Client: The target is a DUF3718 domain-containing protein from Paraglaciecola.

Target sequence: MKKIIIGSIITAGILLTGSAQAKYIDKNTEANLVKICEAIKSNSRIRLNLAIEDSGITAKAVSKGLVCNGYDPVTFAIINKAQNTAKFMARKGNVDYEALLAKL

Starting minibinder: DDDDDEEGQVFFVFYDDDLLFIGMKDEKNNEYLVAIRRKGKEPEYFELKDKELYKRFMKLFMELRKKGKSADEIFKELVEFIEKNQ

Modelled complex:
């Protein structure tokens, strides 16, 4: 049995039938978030930028509001040896990249 | 310039080959949502009634992952948590 989540309809990925009785994390949102995490790992700035654009989430919102497997985007990139996407996300989130590196 | 303007929806994504777990926190609107997808199965959705239950739910999930529990074991424990606390 699928539990239907009652919530906000503010995301473009929520299609509610007849009434705003159900909220859920849309399947497209699920896929987009995973795609962003994978793009961070890939070390490809181009792939990451496209994934963020496709998601409809701003790069700043991603930098501040996404956690990938327990890590913020910059740390997630660093632990995956993805220096280019780490610097990309650090710039978008106003994170001191060098200070973070020193702690790892 | 205020990080509070950026505290809208926060997404916690945990994934591997067998499990996708997504938490969404929206403190401004008091909304706490979870989607869990086990490999080859339909997604399951949960709404946590408040921030404290969401935090406990997320903590339980992370502890179970750290212990190396299977996707099915994690799902069962999380459902039991919901049944006991909501």
């Amino acid at each position: 049995m699928k539990k239907i989540i009652i919530g906000s309809i503010i995301t473009a990925g929520i299609l509610l039938t007849g009434s705003a009785q159900a909220k859920y994390i849309d399947k497209n949102t699920e896929a987009n978030l995973v795609k962003i995490c994978e793009a961070i790992k890939s070390n490809s700035r181009i792939r990451l930028n496209l994934a963020i654009e496709d998601s409809g989430i701003t790069a700043k919102a991603v930098s501040k509001g996404l956690v990938c497997n327990g890590y913020d985007p910059v740390t997630f990139a660093i632990i995956n040896k993805a220096q280019n996407t780490a610097k990309f996300m650090a710039r978008k989130g106003n994170v001191d990249y060098e200070a973070l590196l020193a702690k790892l | 310039d205020d990080d509070d303007d950026e505290e809208g929806q926060v997404f916690f994504v945990f994934y591997d080959d067998d499990l996708l777990f997504i938490g969404m926190k929206d403190e401004k609107n008091n909304e706490y949502l979870v989607a869990i997808r086990r490999k080859g199965k339909e997604p399951e959705y949960f709404e946590l009634k408040d921030k404290e239950l969401y935090k406990r739910f997320m903590k339980l999930f992370m502890e179970l992952r750290k212990k190396g529990k299977s996707a099915d074991e994690i799902f069962k424990e999380l459902v039991e948590f919901i049944e006991k606390n909501q």

Consultant: All structures and binding outcomes here are computed predictions, not measurements.

Client: Are the binder edits L20->V and P43->L likely to strengthen binding?

Consultant: No, they probably weaken it greatly. In the starting binder, L20 rests against target V34, while loop residue P43 grazes target E30. The mutant has no reliable pose, so its new contacts are unknown.

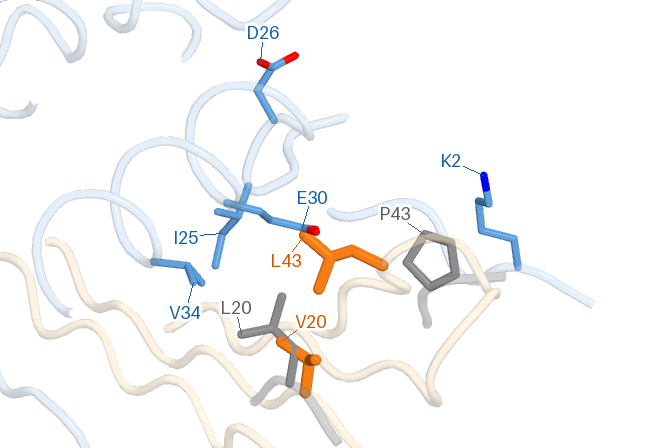
L20->V and P43->L overlaid on the earlier pose near target E30 and V34, with old side chains gray, new ones orange and target residues blue. Only one of the repeated predictions is pictured each time, with dashes for its possible hydrogen bonds; a bond that most other predictions lack is treated as absent in the text.

Client: Up, down, or flat: how do V10->I and E47->M affect binding?

Consultant: Sharply down, by prediction. V10, on the binder's first strand, touches target G65, while E47, on its fourth, has no steady partner. The mutant cannot be placed confidently, leaving the cause unclear.

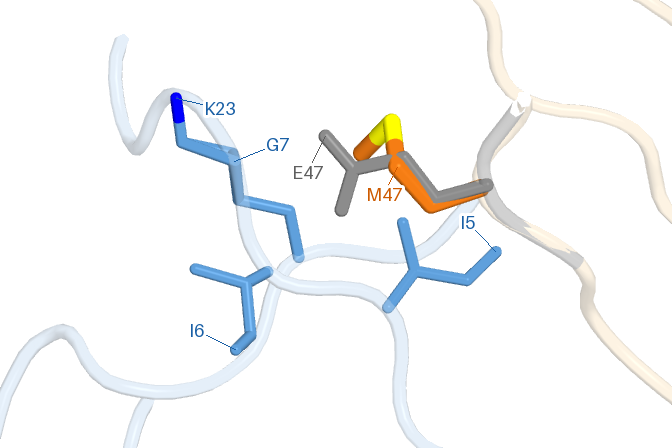
E47->M overlaid on the earlier pose near target I5 and K23.

Client: Would E6->W with F11->H disrupt binding?

Consultant: Yes, predicted binding weakens. Binder E6 only brushes target A61, whereas tryptophan covers a patch including L33, I57 and L66. Histidine keeps F11's backbone hydrogen bonds to target G65 and V67 but loses T29 as the pose shifts. A polar ring may suit this greasy spot poorly.

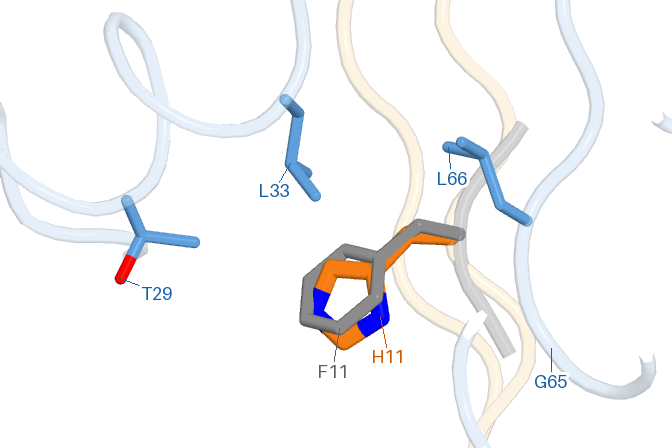
F11->H beside target T29, L33 and G65.

Client: Quick question: do Q9->L and Y15->R make the binder bind better?

Consultant: No, it is predicted to bind far worse. Binder Y15 lies against target V34, C37, E38 and N69 and hydrogen-bonds to E38. Arginine keeps only the V34 contact and a backbone bond to N69. Binder position 9 skims target G65 either way, so the lost ring is the likelier cause.

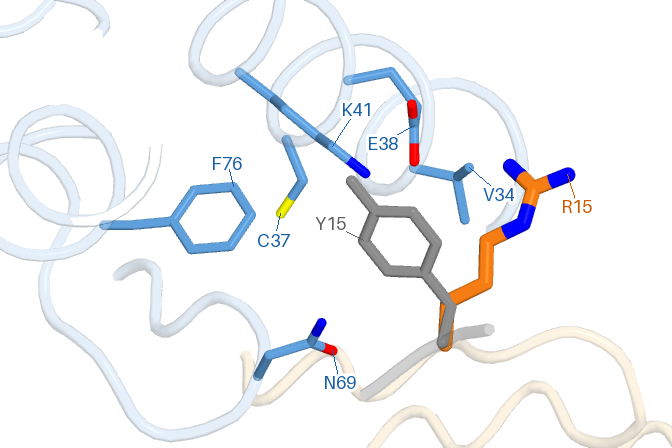
Y15->R beside target V34, C37, E38 and N69.

Client: Are E6->Q and Y15->F likely to strengthen binding?

Consultant: No, they probably weaken it. Glutamine makes fuller contact with target A61, but phenylalanine, lacking tyrosine's hydroxyl, loses the hydrogen bond to target E38. The V34 contact goes too, and the pose shifts.

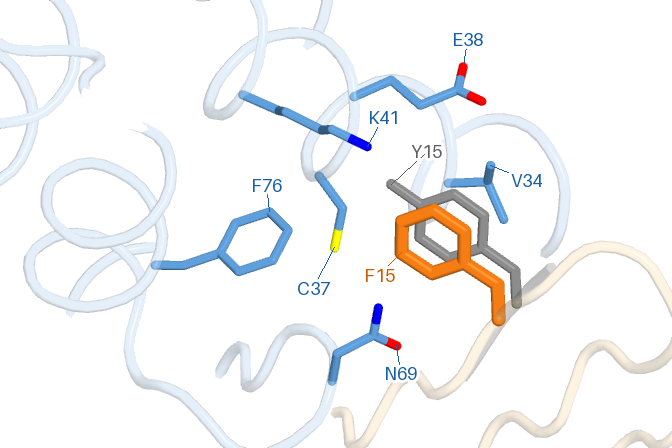
Y15->F beside target V34, C37 and E38.

Client: Up, down, or flat for F14->A with L20->M?

Consultant: Far down in the predictions, with no trustworthy pose. Binder F14 lies against target N69 and G70, and binder L20 against V34. Removing the ring or reshaping the leucine could each cost packing.

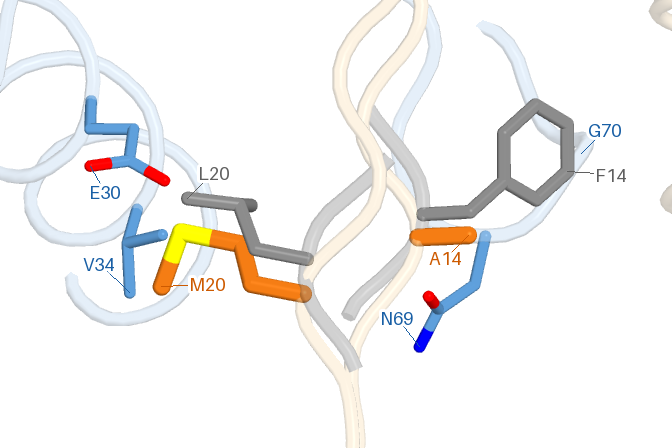
F14->A and L20->M near target V34, N69 and G70.

Client: Would F11->L with E47->V disrupt binding?

Consultant: Yes, severe disruption is predicted. Binder F11 contacts target T29 and L33, while binder E47 has no lasting contact. That casts suspicion on the smaller leucine, but the mutant's placement is too uncertain to tell.

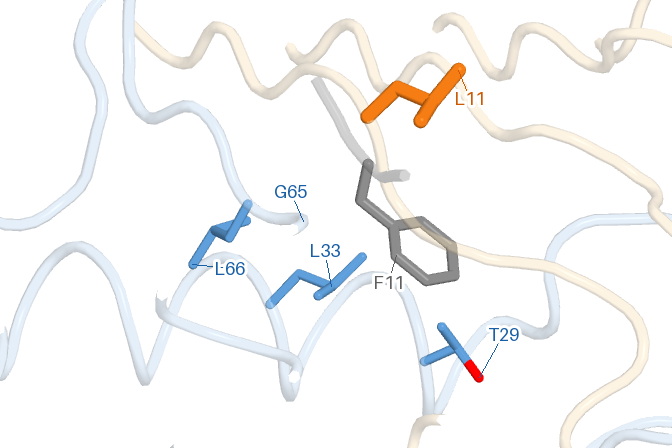
F11->L overlaid on the earlier pose near target T29 and L33.

Client: Do V34->P and R37->L make it bind better?

Consultant: No, modelled binding is much worse, without a dependable pose. Binder R37 sits near the like-charged target K27 but forms a salt bridge with E30, which leucine cannot make. Binder V34 hardly meets target I25, though proline there could distort the binder's third strand.

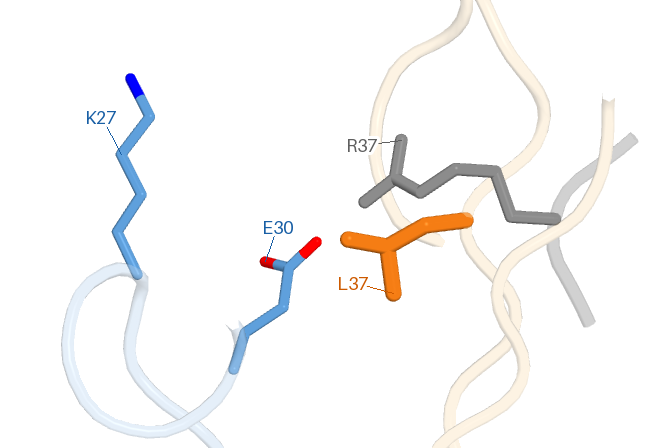
R37->L near target K27 and E30.

Client: Are E6->Q and E47->Q likely to strengthen binding?

Consultant: Yes, likely by a lot, and this mutant becomes the incumbent. In a shifted pose, binder position 6 goes from grazing target A61 to nestling against it, hydrogen-bonding to T58 and the backbone of G56 and T58. Binder position 47, previously unengaged, bonds to target K23's backbone, and binder F11 gains target I57 and L66.

Unlike glutamate, glutamine can donate hydrogen bonds to backbone carbonyls, which may explain the gain. Neither edit earns sole credit, and E6->Q loses when paired with Y15->F.

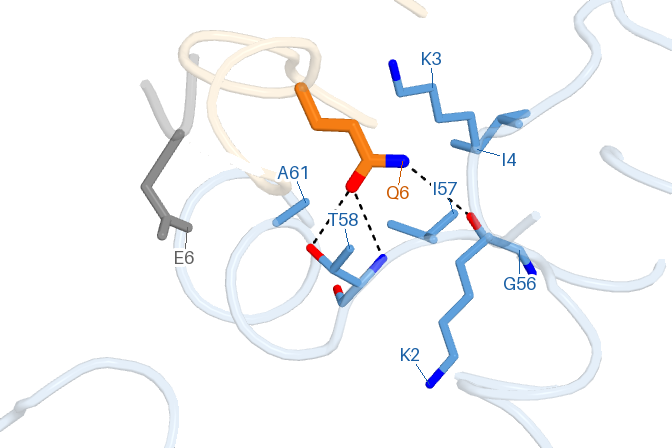
E6->Q near target G56, T58 and A61, with the old binder overlaid on the new pose.

Client: Up, down, or flat for Q6->T with I22->W?

Consultant: Steeply down from the new incumbent, as modelled. The shorter threonine loses Q6's hydrogen bonds and packing. Tryptophan, on the binder's second strand, keeps target E30 and L33 but trades I25 for T29, and its bulk may drive the accompanying shift in pose.

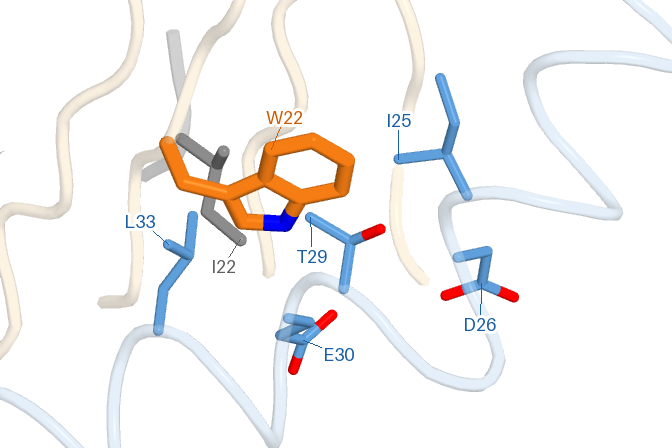
I22->W near target I25, T29 and L33, with the old binder overlaid on the new pose.

Client: Would F11->L with Y45->N disrupt binding?

Consultant: Yes, binding is expected to fall. Leucine retains F11's target partners L33, I57 and L66, though it may fill the space less well. Asparagine stays against target Y24 but exchanges Y45's I25 packing and E30 hydrogen bond for a bond to I25's backbone. Either edit could be responsible.

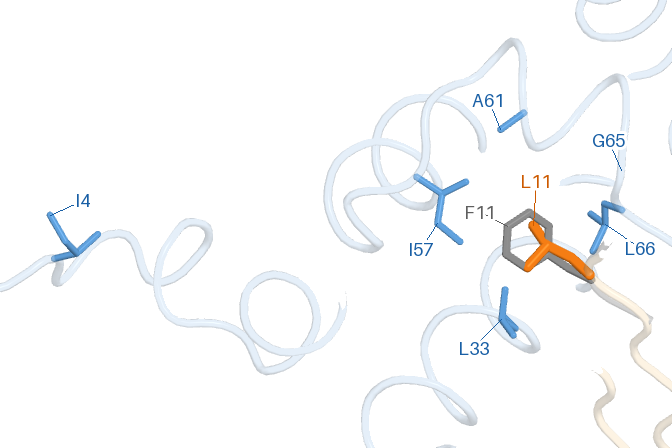
F11->L among target L33, I57 and L66.

Client: Do Q6->D and I22->V make it bind better?

Consultant: No, computed binding is far worse. Aspartate holds none of Q6's contacts, and the smaller valine keeps target I25 and E30 but misses L33. As the pose moves, binder Y45 also loses target I25 and E30.

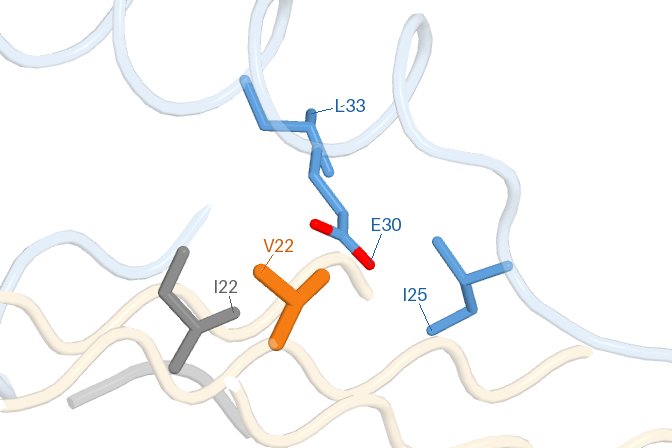
I22->V beside target I25, E30 and L33.

Client: Are Q6->F and F46->L likely to strengthen binding?

Consultant: No, they are probably neutral, so the incumbent stays. Phenylalanine gives up Q6's hydrogen bonds and leans on target A61 and G65. That packing, plus a new bond from binder R65 to target N69, may compensate. Binder position 46 merely brushes the target, at Y24 before and I14 after.

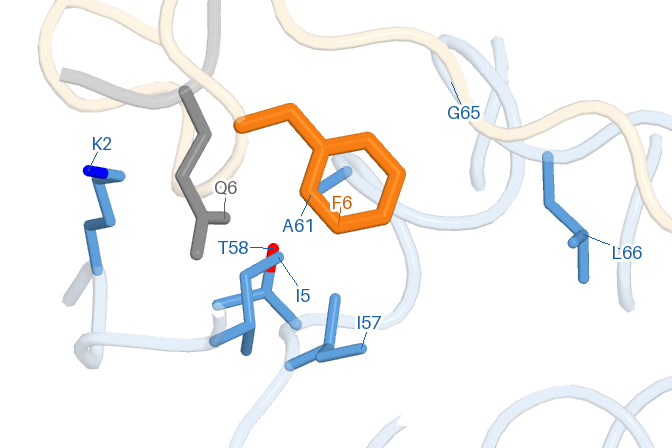
Q6->F near target T58, A61 and G65.

Client: Up, down, or flat for Q9->L with Y45->N?

Consultant: Up, by prediction, and both edits join the incumbent. Asparagine again replaces Y45's contacts at target I25 and E30 with a bond to I25's backbone. Binder position 9 still skims target G65, and now I9 too. Elsewhere, binder Q6, F11 and M24 gain target I57, I9 and I10 respectively, while other contacts lapse. Since Y45->N also appears in a losing mutant, the credit stays with the pair.

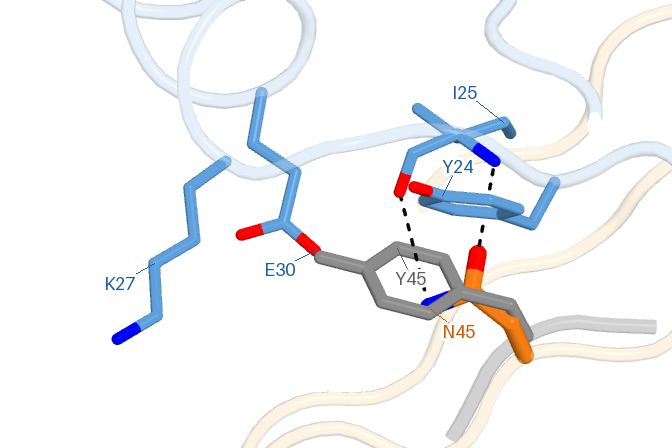
Y45->N beside target Y24, I25 and E30.

Client: Would Y15->K with E83->R disrupt binding?

Consultant: No, predicted binding looks undisturbed, and the incumbent stands. Lysine loses Y15's packing against target C37, E38 and N69 but forms a salt bridge with E38, which may offset that. Position 83, on the binder's second helix, has no steady target partner either way.

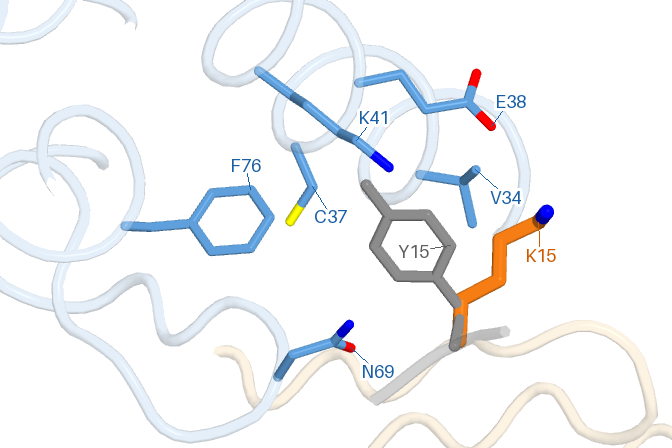
Y15->K beside target V34, E38 and N69.

Client: Do F11->P and Y15->K make it bind better?

Consultant: No, it is expected to bind worse. Lysine again pairs with target E38. Proline, lacking a backbone NH, loses F11's hydrogen bond to target G65, and binder Q6 lets go of the target backbone as the pose shifts. Y15->K is tolerated alongside E83->R, so proline is the likelier culprit.

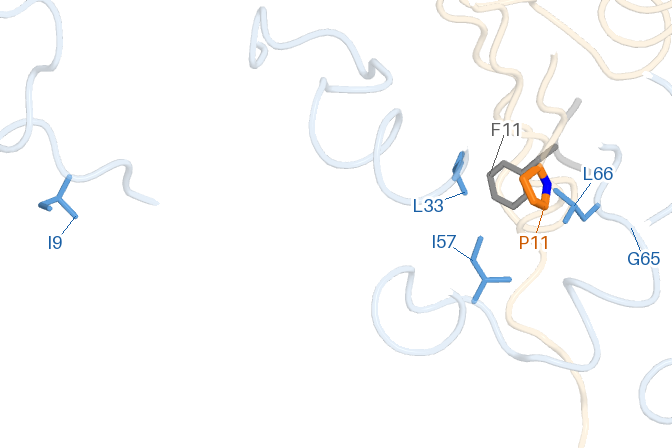
F11->P near target L33, I57 and G65.

Client: Which design comes out best overall?

Consultant: The incumbent carrying E6->Q, Q9->L, Y45->N and E47->Q, which has a confidently modelled interface and far better predicted binding than the start.

Final sequence: DDDDDQEGLVFFVFYDDDLLFIGMKDEKNNEYLVAIRRKGKEPENFQLKDKELYKRFMKLFMELRKKGKSADEIFKELVEFIEKNQ

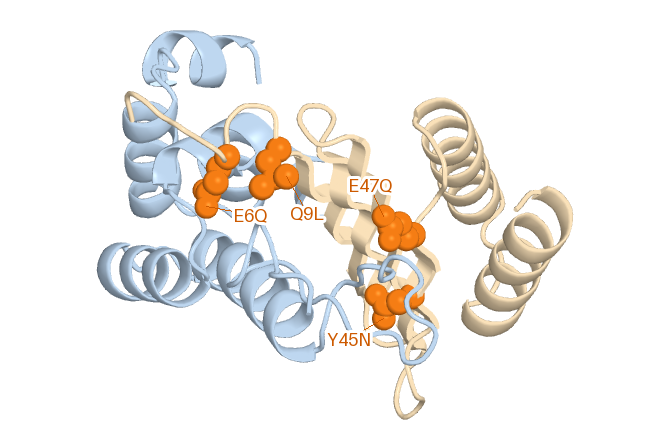
The whole final complex, with the target pale blue, the binder pale orange and side chains that differ from the start as orange spheres.

Client: What does this target want from a binder?

Consultant: The predictions favor a first strand whose backbone, at binder F11 and V13, pairs with target G65, V67 and N69. Around it, they favor hydrophobic side chains: binder F11 against target L33 and I57, binder L20 against V34, and binder I22 against I25 and L33. Target E38 suits tyrosine or apparently lysine at binder position 15, and target E30 pairs with binder R37.

At the edges, they favor neutral amides that reach the target's backbone: binder Q6 to G56 and T58, binder N45 to I25, and binder Q47 to K23. Phenylalanine also seems tolerated at position 6, while binder L9's role is unclear.

Because the edits come in pairs, single-position lessons are inferences. Still, the predictions argue against histidine, leucine or proline at binder position 11, arginine or phenylalanine at 15, short polar residues at 6, reshaping L20 or I22, and proline within the strands.